# Fitting a nanobody to the strands and loops of an AsnC/Lrp domain

A β-strand offers a binder two kinds of chemistry: backbone groups that need precisely aligned hydrogen-bond partners, and side chains that need a complementary surface. The site studied here, on the ligand-binding domain of an AsnC/Lrp transcription regulator from Nitrososphaerota, combines strands with loops and mixes hydrophobic with charged residues. Every structure and binding outcome in this document is a computational prediction, not an experimental measurement.

Target sequence: MTHTAYVLISCVMGQEHAVLDKIKEIPQIKTALITFGEYDLVAKIQADSSQEMAHIISSQIRQIQKIRSTITLHVV

Starting nanobody: DVQLVESGGGLVHPGGSLRLSCAASGRTSSIEAMGWFRQAPGKDREFVAAIIPEIGYPYYADSVQGRFTISRDNDKNSVYLQMNSLKPEDTAVYYCAALSEDFTINSYDDYAYWGRGTQVTVSS

This is the structural model for those sequences.
Amino acid sequence: MTHTAYVLISCVMGQEHAVLDKIKEIPQIKTALITFGEYDLVAKIQADSSQEMAHIISSQIRQIQKIRSTITLHVV
Amino acid sequence: DVQLVESGGGLVHPGGSLRLSCAASGRTSSIEAMGWFRQAPGKDREFVAAIIPEIGYPYYADSVQGRFTISRDNDKNSVYLQMNSLKPEDTAVYYCAALSEDFTINSYDDYAYWGRGTQVTVSS
């Protein structure tokens, strides 16, 4: 079963493209959008399990430098 | 590929309300965001609002924040724009648009699919 989540990412000002480049290196990222407002980027993640999803978010995305905050919205 | 059909435009007095609808058909699974742009006579097409349908997360241009509400009905592959407190400067052709790849949510150049537009006129 495919698990889908969207991670909304707030970046240090001026670092949005650097963070985007790092996000796009992650194989499970299907789409990354440049946005605006409270968050600068949205990353769509698809993973084969909840455990894989948690690993991508905590160990790959959140380890990227110049991220100020994230919020994760899981698709039911 | 993807077809978008708008409806709900019309003539309304200042302070009034309209609700626009946009139905998507075709390869709708490729849509990552849907939204609305508008074009007044003699002006460039400008971003109004967009939504990421899978999570219902909305985005608004500053000029419409607090007056317009975008929503979706995923069963119908549709998005809606509730326009309240309408002003004469909201007069424009409103276009539904869909974004399918890694792009910028408020950049009209990045939207691949477009409806034919629906006229909204706010006049005394």

Residues are numbered sequentially along each chain, not by an antibody scheme. All changes are in the nanobody, and each variant is compared with the parent sequence, meaning the best design up to that point.

## The CDR loops across the target's strands

The first variant combines Y57→V and Y59→S in CDR2, where Y57 rests on target L8 and Y59 covers target T35 and F36. It ranks far lower. V57 only grazes target L73, S59 trades packing for a hydrogen bond to the target F36 backbone, and nanobody D102 loses its polar contacts. The small side chains probably leave too much surface uncovered.

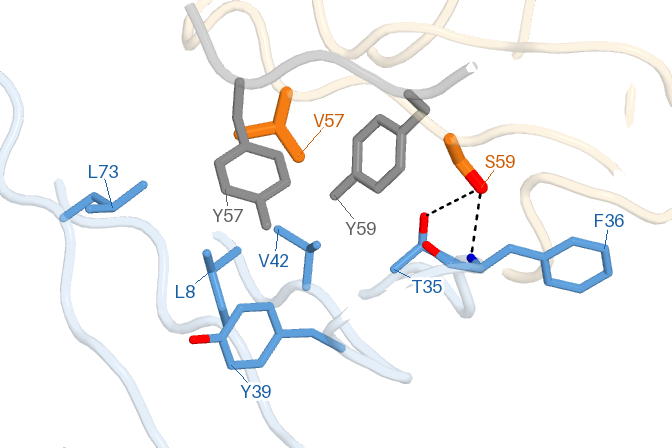
Y57→V and Y59→S near target L8, T35, F36 and L73, with old side chains gray, new ones orange and target residues blue. Here and below, any dashes link polar atoms that lie close in one sampled model; the text goes by what most predictions agree on, which may be fewer bonds.

Next come E32→I in CDR1 and I105→L in CDR3. E32 hydrogen-bonds to target T31 and forms a salt bridge with target K44, while I105 pairs with the target I34 backbone and contacts T35 and F36. Predicted binding is essentially unchanged, so the parent stays. I32 lies against target T31 and L33, and L105 keeps only the backbone pairing. New hydrophobic contact may offset the losses.

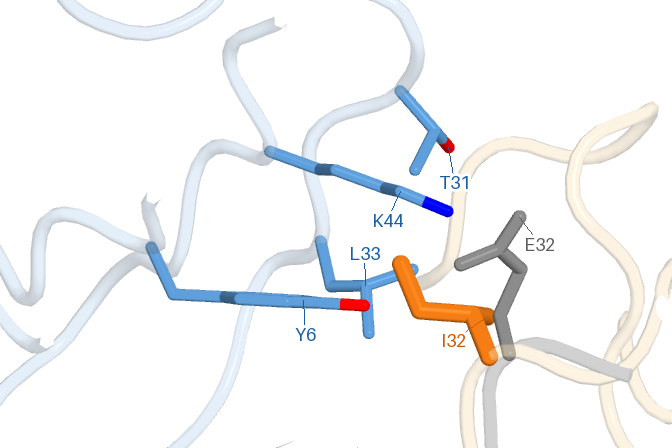
E32→I beside target T31, L33 and K44.

In CDR2, I52→F alters a residue nestled among target Y6, L33 and V42, and Y59→T removes the ring over target T35 and F36. The pair is predicted to be strongly deleterious. F52 keeps the same neighbours and T59 hydrogen-bonds to the target loop, but nanobody I55 and D102 lose contacts. Extra bulk at 52 or the missing ring could be responsible.

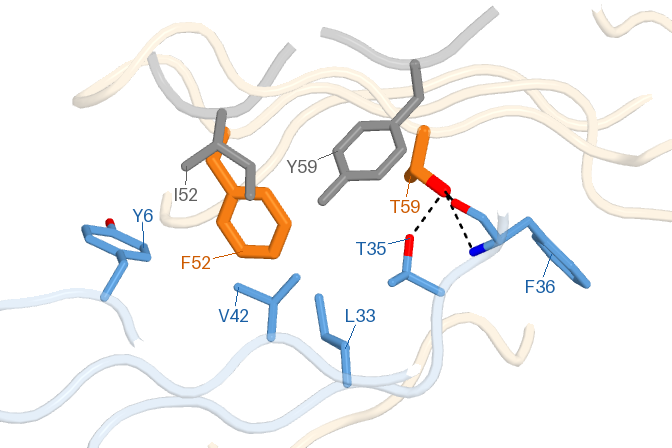
I52→F and Y59→T with target Y6, L33, T35, F36 and V42.

I52→L reshapes that same side chain, while I55→F enlarges a CDR2 neighbour touching target Y6 and L73. This variant ranks far lower. Its placement on the target is too uncertain to read contacts from, so a poor steric fit is only a guess.

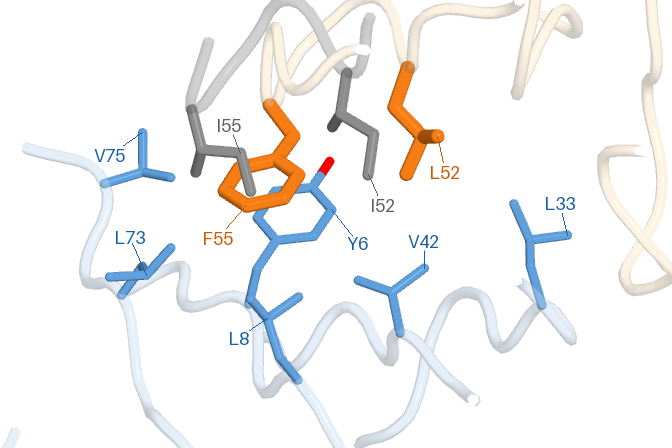
I52→L and I55→F near target Y6, L33, V42 and L73.

## CDR3 along the strand at target I34

I105→V shortens the CDR3 side chain lying on target T35 and F36. Predicted binding is sharply reduced. V105 retains its backbone pairing but no longer reaches F36, and nanobody F103 loses its backbone hydrogen bond to target I34. The smaller residue may seat the loop less securely.

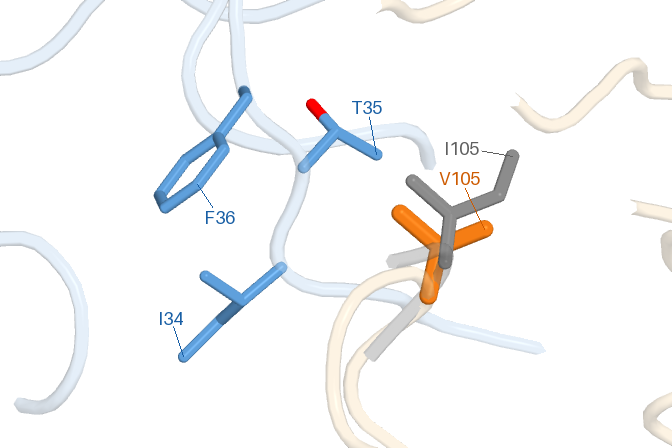
I105→V beside target I34, T35 and F36.

Another variant carries D102→Q and T104→D. D102 forms a salt bridge with target K24, touches T31 and hydrogen-bonds to the A32 backbone; T104 leans on target I34. The combination is predicted to bind more weakly. Both new residues merely brush the target, so the loss may reflect contacts given up without replacement.

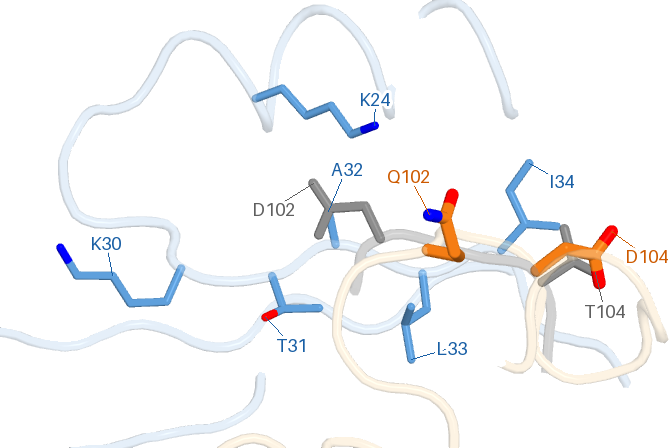
D102→Q and T104→D near target K24, A32, L33 and I34.

T104→R puts a long, positive side chain where threonine meets target I34. The change is predicted to be neutral and is not kept. R104 preserves that contact and adds a hydrogen bond to target H17, whose benefit may be cancelled by the cost of immobilising a flexible side chain.

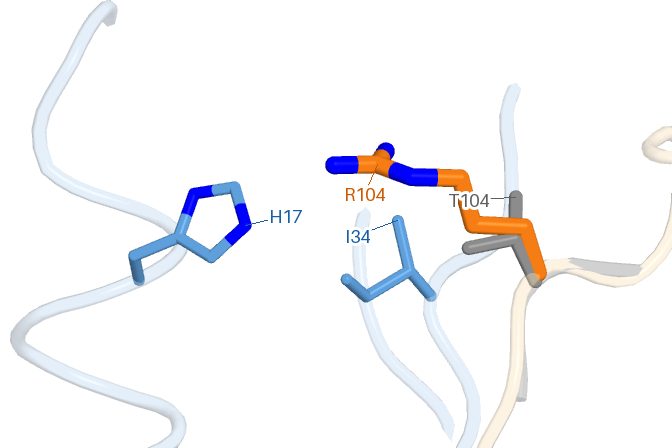
T104→R with target H17 and I34.

D102→G removes the side chain that engages target K24, T31 and A32. The variant ranks far higher and becomes the parent sequence. G102 itself makes little contact, but nanobody L99 now reaches target L33, and F103 meets target K24. Glycine's small size and backbone freedom probably let the loop settle better, outweighing the salt bridge.

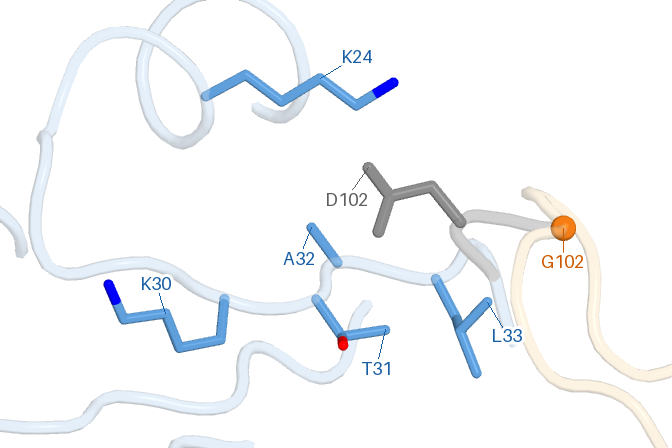
D102→G near target K24, T31, A32 and L33.

G102→S adds a small polar side chain where glycine skims target A32 and L33. Predicted binding is reduced. S102 hydrogen-bonds to the target A32 backbone, yet the new contacts of nanobody L99 and F103 vanish. Even a small side chain seems to hinder the loop's fit.

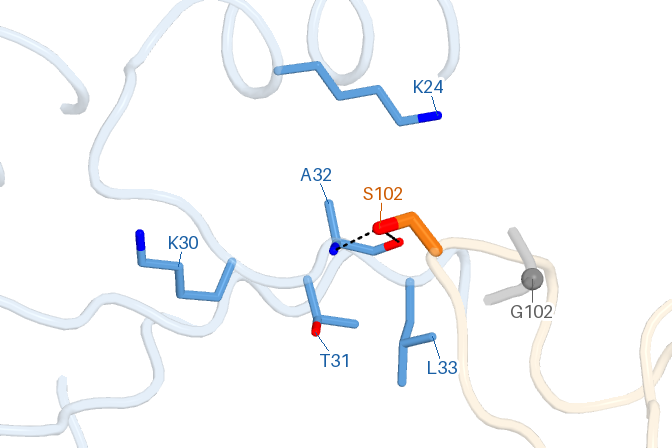
G102→S near target K24, A32 and L33, with the old binder laid onto the new pose.

I105→V, again at the contact with target T35 and F36, is now tested in the G102 parent. It ranks lower. This time valine keeps all of isoleucine's partners, so the contacts alone do not explain the drop. Both valine results are consistent with a need for more hydrophobic volume.

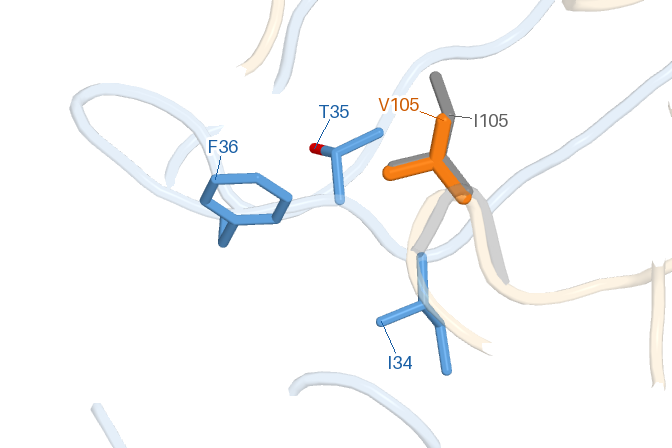
I105→V in the G102 parent, beside target I34, T35 and F36.

## The hydrophobic face and its borders

Y59→V replaces the CDR2 ring over target T35 and F36, and L99→H replaces the CDR3 leucine on target L33. Together they are predicted to bind much more weakly. V59 reaches only T35 and H99 scarcely meets L33. Nanobody Y57 and F103 gain contacts, while E32, T104 and I105 lose some. Poorer hydrophobic coverage is a likely cause.

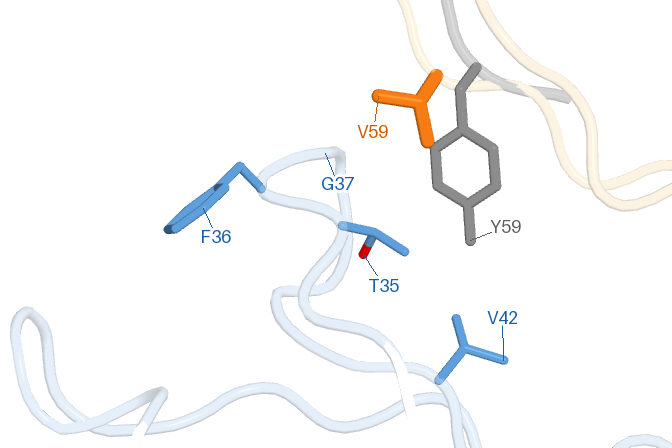
Y59→V beside target T35 and F36.

E32→N removes the CDR1 charge facing target K44, while I52→Y puts a ring in place of the isoleucine touching target Y6 and V42. The pair is predicted to be highly deleterious, and no reliable binding arrangement emerges. Crowding at 52 is plausible, since an earlier variant tolerates losing the E32 charge, but neither change is isolated.

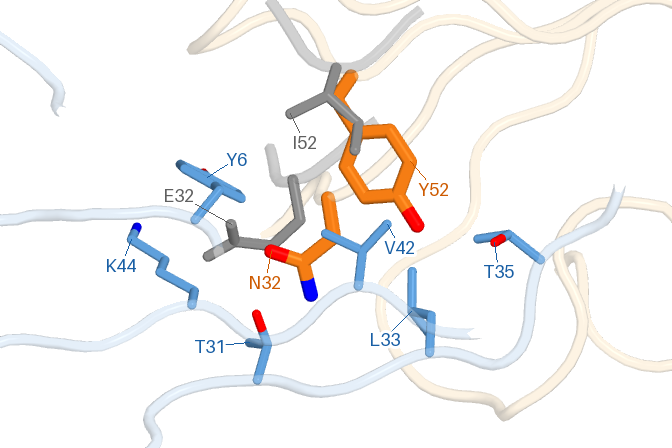
E32→N and I52→Y near target Y6, T31, V42 and K44.

Y57→R exchanges the CDR2 ring on target L8 for a long, charged side chain. Predicted binding is about unchanged, and tyrosine stays. R57 still contacts L8, suggesting that arginine's hydrocarbon stem can stand in for the ring.

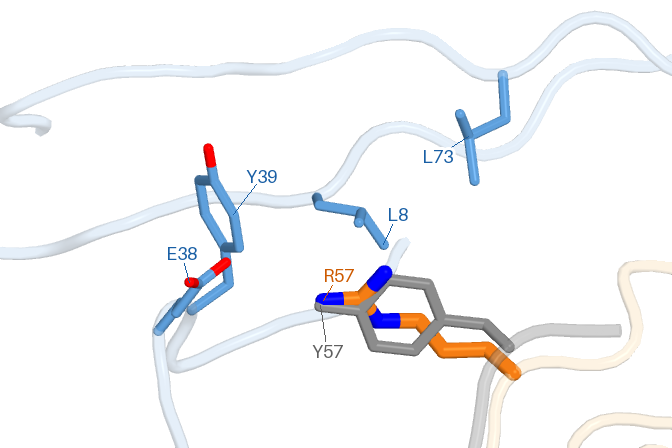
Y57→R near target L8, E38 and Y39.

## CDR3 and CDR1 around target L33 to F36

In CDR3, G102→E adds an acid where glycine grazes target A32 and L33, and N106→L replaces an asparagine touching target F36. This variant ranks far lower. E102 contacts target T31 and L106 stays on F36, but nanobody E32 loses its hydrogen bond and F103 leaves target K24. This fits a preference for glycine at 102, though leucine may share the blame.

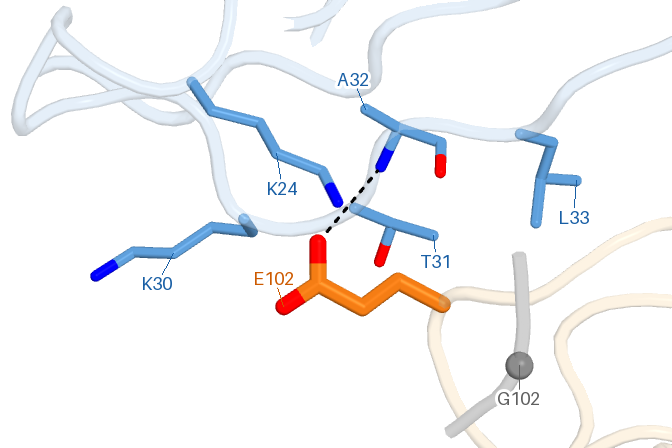
G102→E near target K24, T31, A32 and L33.

F103→G removes a ring that touches target K24, from a residue paired with the target I34 backbone; T104→D changes its neighbour on I34. Predicted binding is improved, and both changes enter the parent sequence. The backbone pairing and the contact at 104 persist, nanobody I52 regains target L33, and E32 loses its salt bridge. Added flexibility may help the backbones align, although the two contributions cannot be separated.

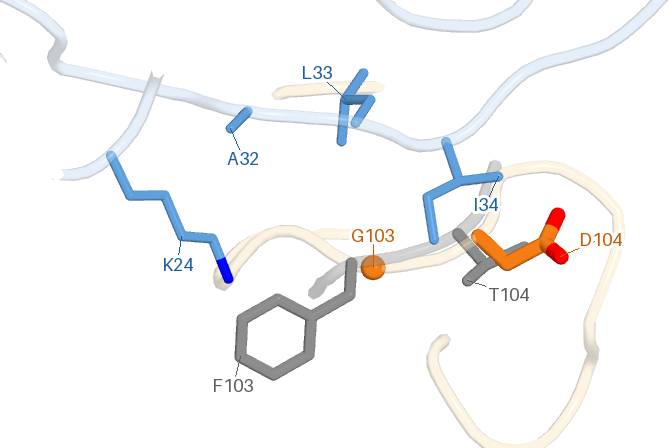
F103→G and T104→D with target K24, A32, L33 and I34.

A33→V enlarges a CDR1 residue that has no consistent target contact, and N106→R lengthens the CDR3 residue on target F36. The variant is predicted to bind more tightly, and both changes are kept. V33 and I105 now reach target L33, R106 lies against F36, and the salt bridge from nanobody E32 returns. Fuller burial of L33 is a plausible reason, but either change could contribute.

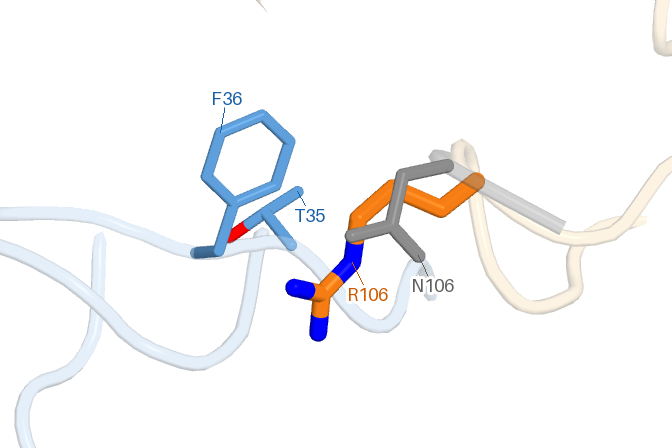
N106→R beside target T35 and F36.

## The whole interface

The best design carries A33→V, D102→G, F103→G, T104→D and N106→R. It ranks far higher than the starting nanobody, and its interface is predicted with confidence.

Final nanobody: DVQLVESGGGLVHPGGSLRLSCAASGRTSSIEVMGWFRQAPGKDREFVAAIIPEIGYPYYADSVQGRFTISRDNDKNSVYLQMNSLKPEDTAVYYCAALSEGGDIRSYDDYAYWGRGTQVTVSS

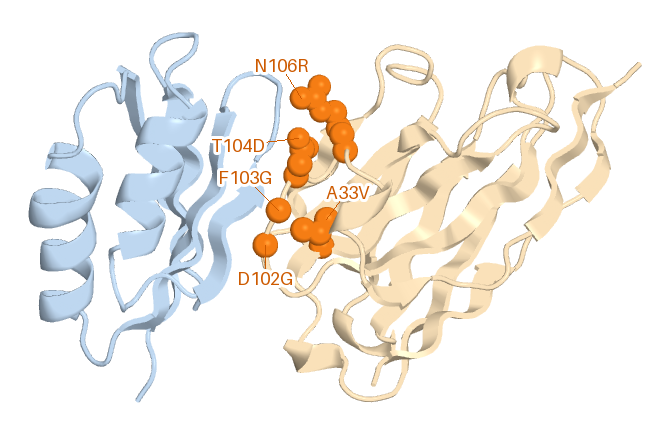
The final complex, with the target pale blue, the nanobody pale orange and side chains that differ from the start as orange spheres.

The predictions favor a CDR3 that pairs backbone to backbone with the target strand, through G103 to target A32 and I34 and through I105 to I34. Glycine at nanobody position 102 is the clearest single gain. Position 105 appears to need more bulk than valine offers, whereas 104 accepts varied side chains.

They also favor hydrophobic cover for the target's side chains. Nanobody I52 fits among target Y6, L33 and V42, with V33 also on L33 and I55 on Y6. Target L8 accepts tyrosine or arginine at nanobody position 57, and target F36 is met by framework F47 together with Y59, I105 and R106. Nanobody E32 and E54 complement target K44, although the E32 salt bridge appears dispensable.

The changes to avoid are a side chain at nanobody position 102 and valine at 105. Replacing I52 or shrinking Y59 also looks unfavorable, though both are tested only alongside other changes. In these models, an extra hydrogen bond is a poor trade for a well-seated loop or a covered hydrophobic surface.